User: The target is a bacterial DUF309 domain-containing protein: MSTSLDDAIAAFNRGEYFDAAELFERSVAAIDPELKDLAGALNRIAAAMHLRFERGGRQATINLLSQAMLTLDDMKPAKGGIDTERLFDEIYAFTEEVRAVPRDERSGLKHRARIFLERRRAPKINRAK
The starting minibinder is: MSRNEEHYSELLDKLLASEPEDYDKVMADFVAEKSIGATEAEKKGLLILVSIAHTVILQYNMN

Folding the sequences together gives this model.
């Protein structure tokens, strides 16, 4: 099976995070070995975004994104046609935003309002120049 | 929400209610239950969901 990350990236950029995670996970098994870690990091990011927006996870989201950032850091400025430096920077900013959520906004209506706003600023996976 | 996403959410809920030493059994029981009458493609899809859920649940037990 020819494995392109294009369909998973498109789903991710549309905010279809579960679909993206599924597609990234399927691609790991068949992708060029040198891109396996990249696909794994992207899968972890998609799973983290799904967790954040569907369940409001905080610490697990931070942990998943931080692990993905460690992997991406070794792949800058680009890998597999992806601008990994920009993705890293956007994931970092998003992670810090989640980390900074005040305790009184981590549940209830304020939490749901914050999740709604976070979705509007969600990271994107961009092509390398 | 897709059927696969519903299955994923169900599995994650079961894992969250379990101790880490039981995760392998919880995942195996889930696959066995959902595989009844399933096609081979559907069974492979279940394993994809398990892999994602396992990755996620491991982060709940980090300090």
How does it sit on the target?

Expert: Every structure and outcome here comes from computation, and none from measurement. The binder uses its first and third helices. On the first, Glu5 and Tyr8 meet target Phe18 and His50, Asn4 reaches target Phe18 and Glu22, and Ser9, Leu12 and Asp13 gather around target Arg55.

On the third, Ile48, Leu49, Ser51 and Ile52 lie along the target stretch from Phe18 to Arg26. Farther along, binder Val56, Gln59 and Tyr60 cover a patch formed by target Leu51, Ala60, Asn63, Leu64 and Gln67.

User: What happens with alanine in place of the binder's Leu49?

Expert: This edit is predicted to be helpful, and the mutant becomes the working design. Leucine rests against target Phe18, whereas alanine only grazes it. Binder Ile52 now meets that ring and leaves target Glu25, binder Asn4 loses its contact with the ring, and binder Lys44 comes near target Arg26. The smaller side chain may let the third helix settle differently around Phe18.

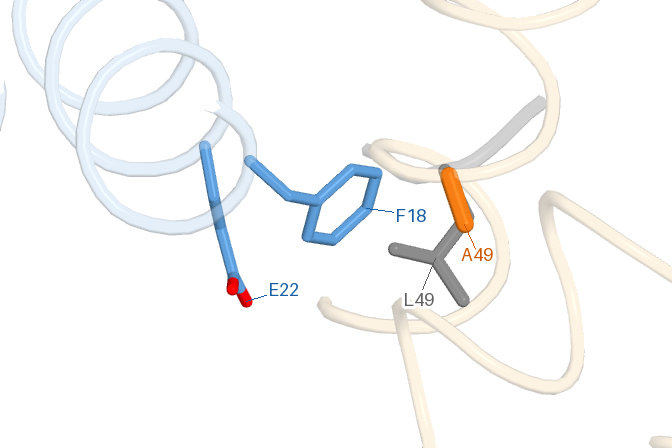
Alanine in place of binder Leu49, with the old side chain in gray, the new one in orange, and target Phe18 and Glu22 in blue. Dashes in these pictures mark polar contacts in a single prediction; only those that persist from model to model count as bonds in the text.

User: Building on that, what about glutamate in place of binder Asp13?

Expert: Computed binding goes down sharply. Aspartate forms a salt bridge from the first helix to target Arg55, but with glutamate the binder has no reliable placement. The charge is the same, so the extra length is the likely problem.

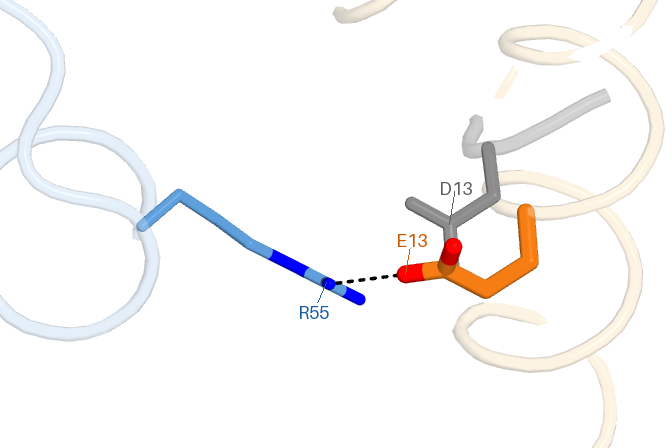
Glutamate in place of binder Asp13, shown with target Arg55.

User: And isoleucine in place of binder Glu5?

Expert: The mutant is expected to be a much weaker binder. Glutamate lies against target Phe18 and hydrogen-bonds to target His50. Isoleucine's side chain cannot make that bond and carries no charge, which may be why no dependable bound structure emerges.

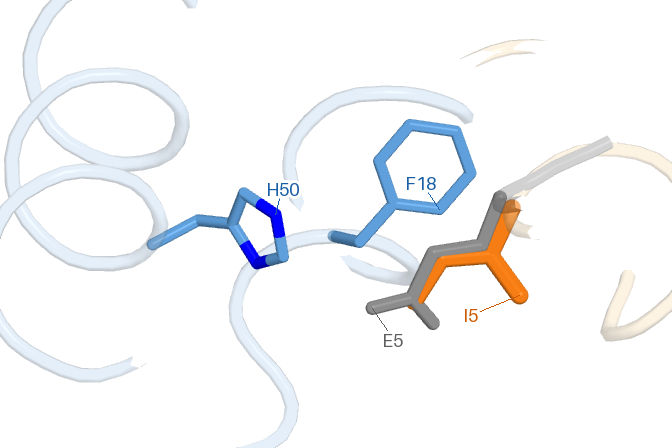
Isoleucine in place of binder Glu5, shown with target Phe18 and His50.

User: How does tyrosine in place of that same Glu5 fare?

Expert: It is predicted to be very harmful. A ring could in principle stack with target Phe18 or His50, glutamate's two partners, but the modelled complex is too uncertain to show any such contact. Added bulk and lost charge could both contribute.

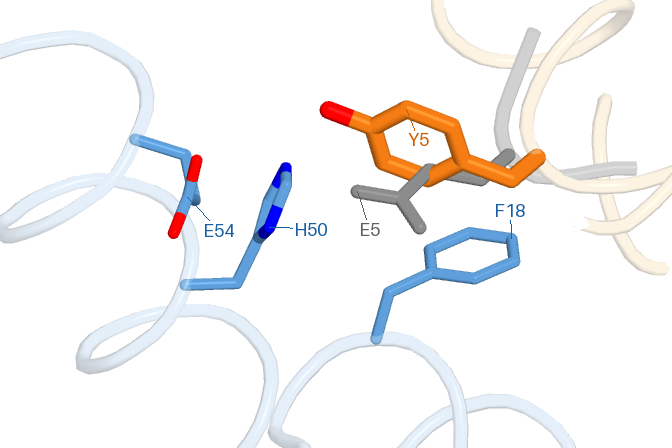
Tyrosine in place of binder Glu5, shown with target Phe18, His50 and Glu54.

User: What about glutamine in place of binder Glu5?

Expert: This is expected to reduce affinity greatly. Glutamine keeps both the packing against target Phe18 and the hydrogen bond to target His50, while binder Lys44 moves away from target Arg26. Those contacts do not explain the loss. Since glutamine is close to glutamate in shape but neutral, the negative charge itself probably matters.

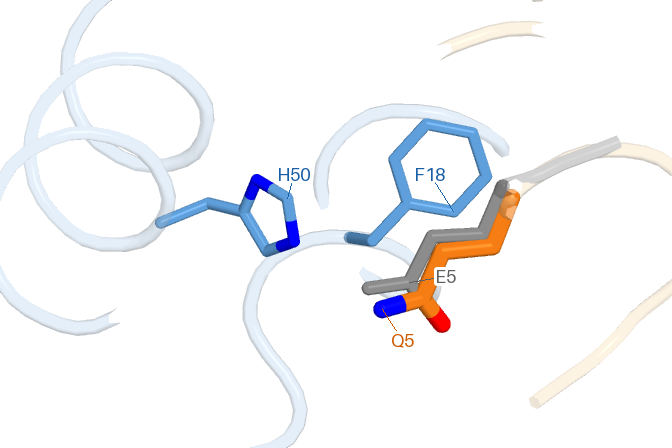
Glutamine in place of binder Glu5, shown with target Phe18 and His50.

User: At the binder's C-terminus, what does aspartate in place of Asn63 do?

Expert: It is predicted to be harmless, with no clear gain. The asparagine sits in a loop and just brushes target Gln59, while aspartate makes fuller contact with it. That peripheral contact seems to count for little, and the working design keeps asparagine.

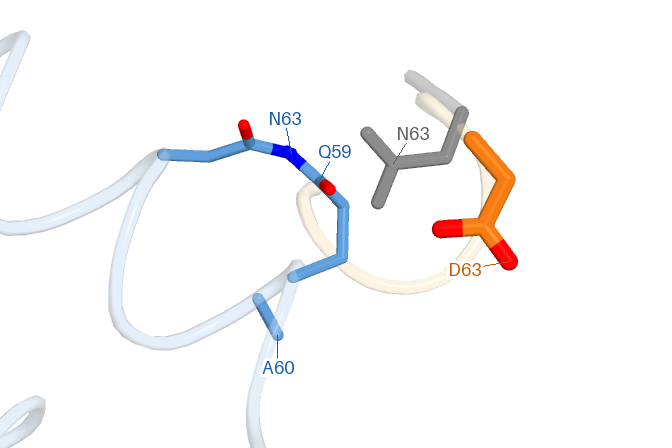
Aspartate in place of binder Asn63, shown with target Gln59, Ala60 and Asn63.

User: On the binder's first helix, what about phenylalanine in place of Leu12?

Expert: Computed binding goes down steeply. Both side chains lie against target Arg55, and binder Asn4 even regains its contact with target Phe18, so no missing contact accounts for it. A large, rigid ring may fit beside the arginine less well than leucine does.

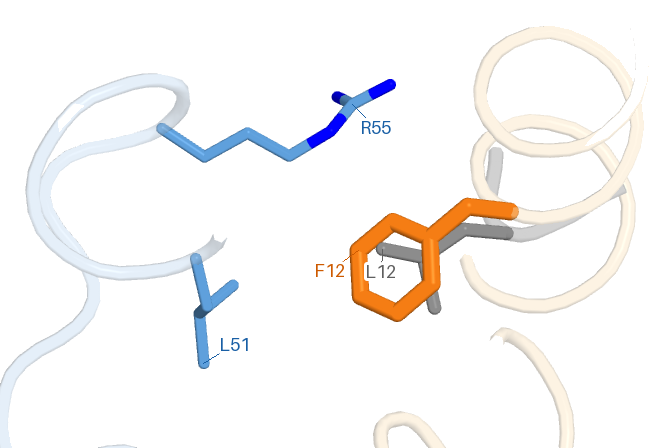
Phenylalanine in place of binder Leu12, shown with target Leu51 and Arg55.

User: And lysine in place of binder Asn63?

Expert: This mutant is expected to be a weaker binder. The light touch on target Gln59 disappears and lysine finds no lasting partner, although binder Met62 now meets the target's Asn63. Since aspartate is tolerated here, a positive charge or a longer side chain may be unwelcome.

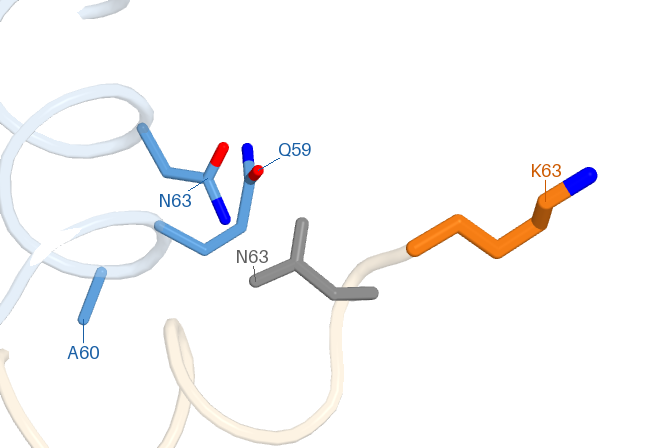
Lysine in place of binder Asn63, shown with target Gln59, Ala60 and Asn63.

User: What does phenylalanine in place of binder Val56 do?

Expert: It is predicted to be severely harmful. Valine, on the third helix, makes a hydrophobic contact with target Leu51, and with phenylalanine the binder's position becomes uncertain. Both residues are nonpolar, which suggests there is too little room for the ring.

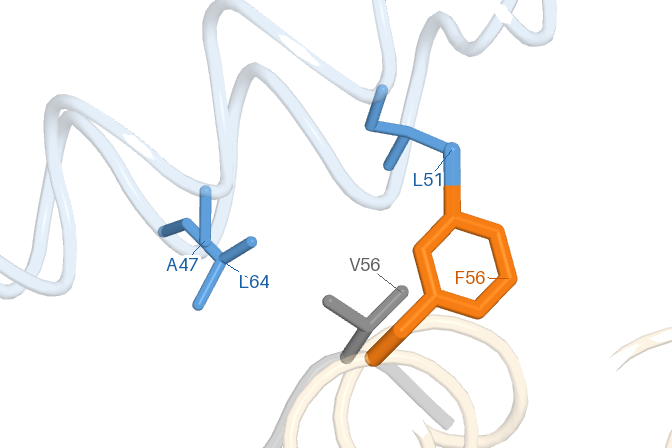
Phenylalanine in place of binder Val56, shown with target Ala47, Leu51 and Leu64.

User: How about isoleucine in place of binder Leu12?

Expert: It is expected to reduce affinity, though less than phenylalanine does there. Like leucine, isoleucine leans on target Arg55. It has the same size but branches closer to the backbone, so this position appears sensitive to shape as well as bulk.

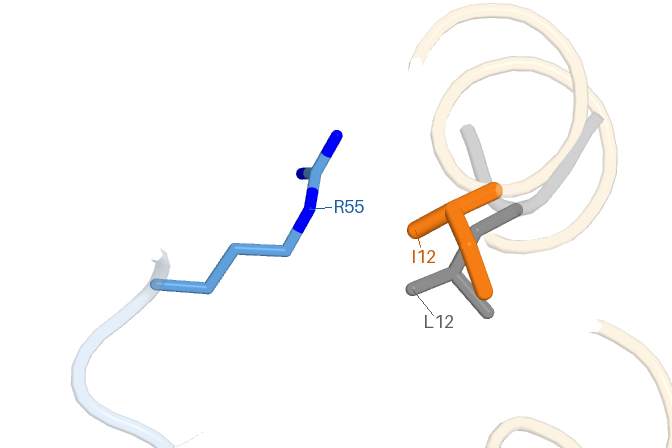
Isoleucine in place of binder Leu12, shown with target Arg55.

User: And tryptophan in place of binder Val56?

Expert: Computed binding goes far down. Where valine sits against target Leu51, tryptophan yields no trustworthy arrangement of the two proteins. As with phenylalanine, crowding between the helices is a plausible cause.

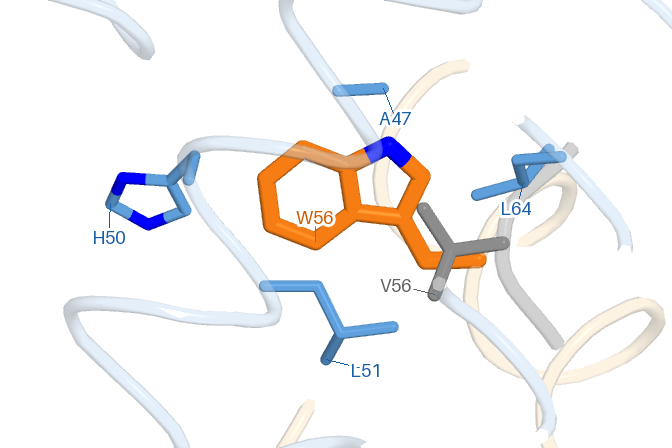
Tryptophan in place of binder Val56, shown with target Ala47, His50, Leu51 and Leu64.

User: What happens with valine in place of binder Ile48?

Expert: Computed binding stays about level. From the third helix, valine reaches target Glu22, Glu25 and Arg26 just as isoleucine does, so the extra carbon seems dispensable. Binder Lys44 also moves away from Arg26, without evident benefit. The working design retains isoleucine.

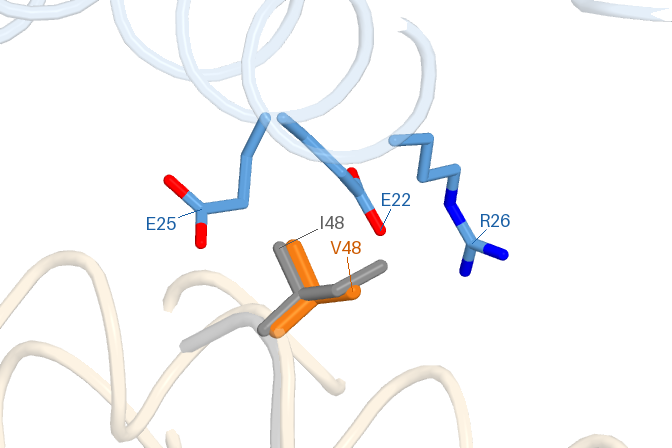
Valine in place of binder Ile48, shown with target Glu22, Glu25 and Arg26.

User: What about arginine in place of binder Tyr60?

Expert: The mutant is expected to be a far weaker binder. Tyrosine, near the end of the third helix, covers target Leu51 and Ala60, while the arginine version has no convincing docked position. Trading an aromatic ring for a flexible, charged side chain probably suits this nonpolar patch poorly.

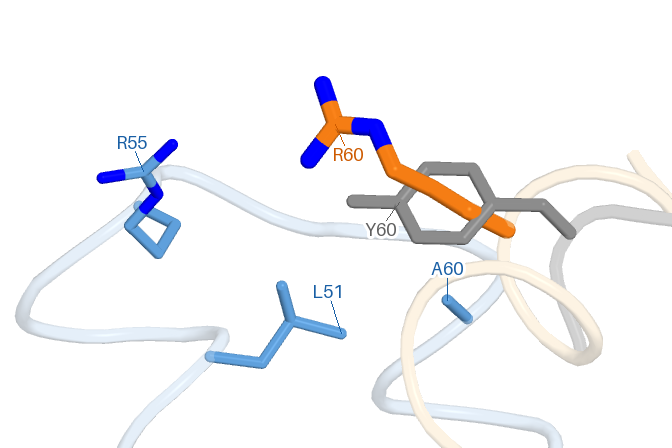
Arginine in place of binder Tyr60, shown with target Leu51, Arg55 and Ala60.

User: And glutamate in place of binder Lys44?

Expert: This edit is expected to enhance affinity, and it joins Ala49 in the working design. Lysine, on the third helix, holds a positive charge near the likewise positive target Arg26. Glutamate forms a salt bridge with that arginine, so the gain likely comes from turning repulsion into attraction.

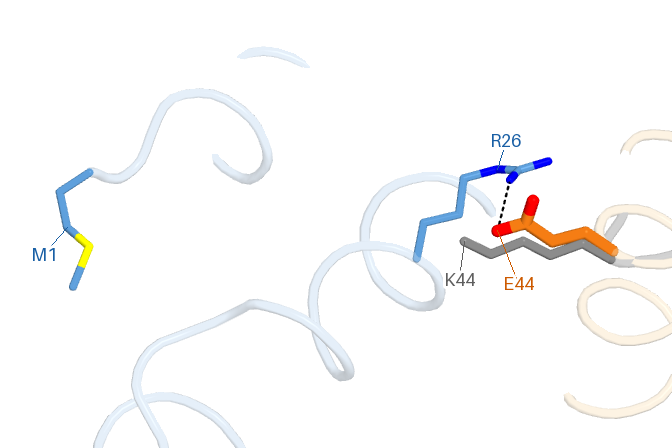
Glutamate in place of binder Lys44, shown with target Met1 and Arg26.

User: How does alanine in place of binder Gln59 fare?

Expert: Computed binding goes up, and the edit is carried forward. Glutamine contacts target Ala60, Asn63 and Leu64 and hydrogen-bonds to target Gln67. Alanine gives up that bond and the packing against Asn63, but still touches Ala60 and Leu64 and keeps a backbone hydrogen bond with Asn63.

Elsewhere, binder Met62 settles against target Gln67, and a backbone hydrogen bond between binder Ser9 and target Arg55, present in the starting design, returns. A small, helix-favoring residue may allow a fit that outweighs the lost bond.

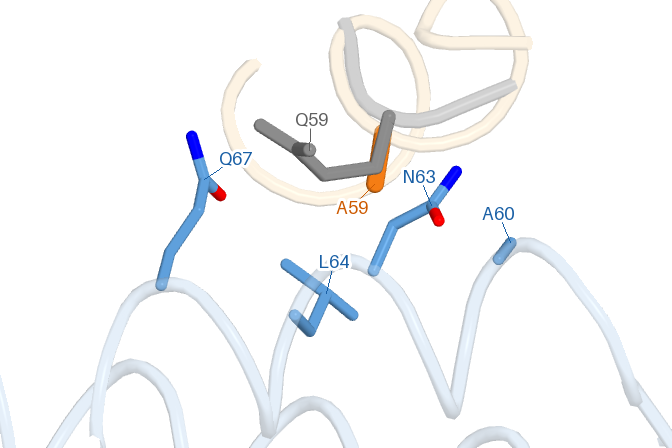
Alanine in place of binder Gln59, shown with target Ala60, Asn63, Leu64 and Gln67.

User: On this working design, what does tyrosine in place of Glu5 do?

Expert: It is predicted to be harmful, though less so than in the earlier background. The ring lies against target Phe18 and His50, but glutamate's hydrogen bond to His50 is gone. Binder Tyr8 now bonds to that histidine, and binder Asn4 and Ile52 pack against target Glu22, while the backbone bond between binder Ser9 and target Arg55 is lost. The new contacts apparently cannot make up for the missing carboxylate, and Glu5 stays.

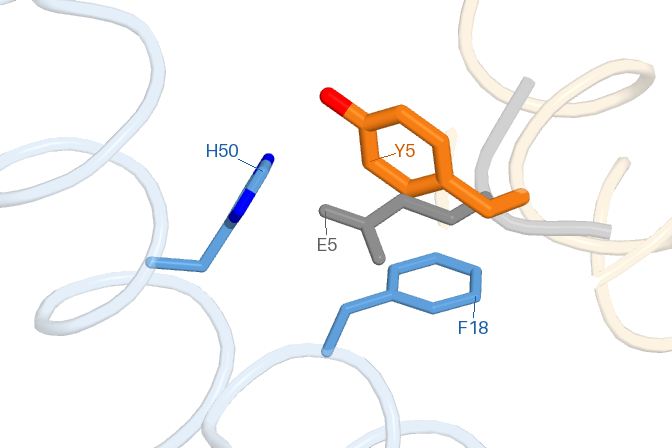
Tyrosine in place of binder Glu5, shown with target Phe18 and His50.

User: What about lysine in place of binder Met1?

Expert: It is predicted to be harmless, leaving binding about the same. Methionine, in the N-terminal loop, has no consistent contact with the target. Lysine only skims target Glu54, while binder Glu5 comes near that same negative charge. The two effects may be small or may cancel, and the edit is not kept.

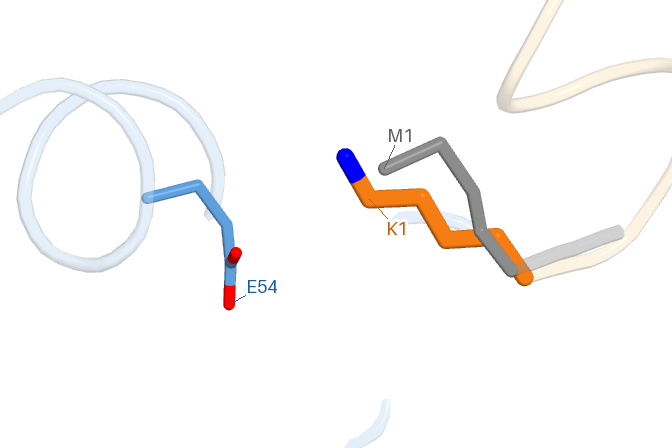
Lysine in place of binder Met1, shown with target Glu54.

User: Which design comes out best overall?

Expert: The best has alanine in place of Leu49, glutamate in place of Lys44 and alanine in place of Gln59. It is expected to be a much stronger binder than the starting design, and its interface is predicted with confidence.

Its sequence is: MSRNEEHYSELLDKLLASEPEDYDKVMADFVAEKSIGATEAEKEGLLIAVSIAHTVILAYNMN

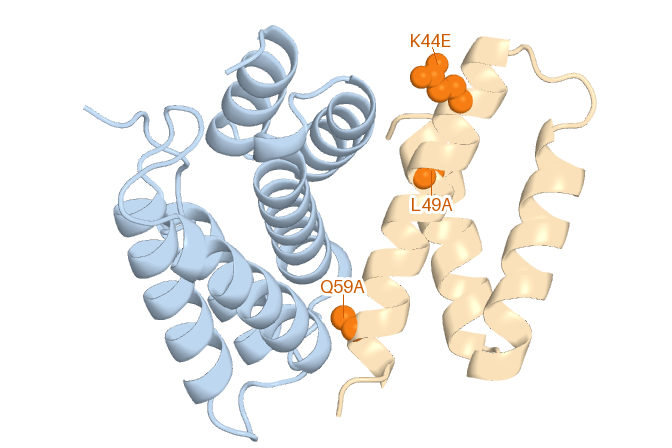
The whole final complex, with the target in pale blue, the binder in pale orange, and the side chains that differ from the start as orange spheres.

User: What does this target want from a binder?

Expert: On the binder's first helix, the predictions favor a negatively charged Glu5 beside target Phe18 and His50, with Tyr8 sharing that surface. At target Arg55 they favor the short acidic side chain of Asp13 and the particular shape of Leu12.

On the third helix, they favor glutamate at 44 facing target Arg26, isoleucine or valine at 48, and small alanines at 49 and 59. Compact Val56 and aromatic Tyr60 suit the nonpolar patch around target Leu51.

The binder edits to avoid are large rings at 12 or 56, neutral replacements at 5, and positive charges at 44, 60 or 63. Even close substitutes at 5, 12 and 13 lower computed binding, while the edits tried at the chain ends offer no predicted gain.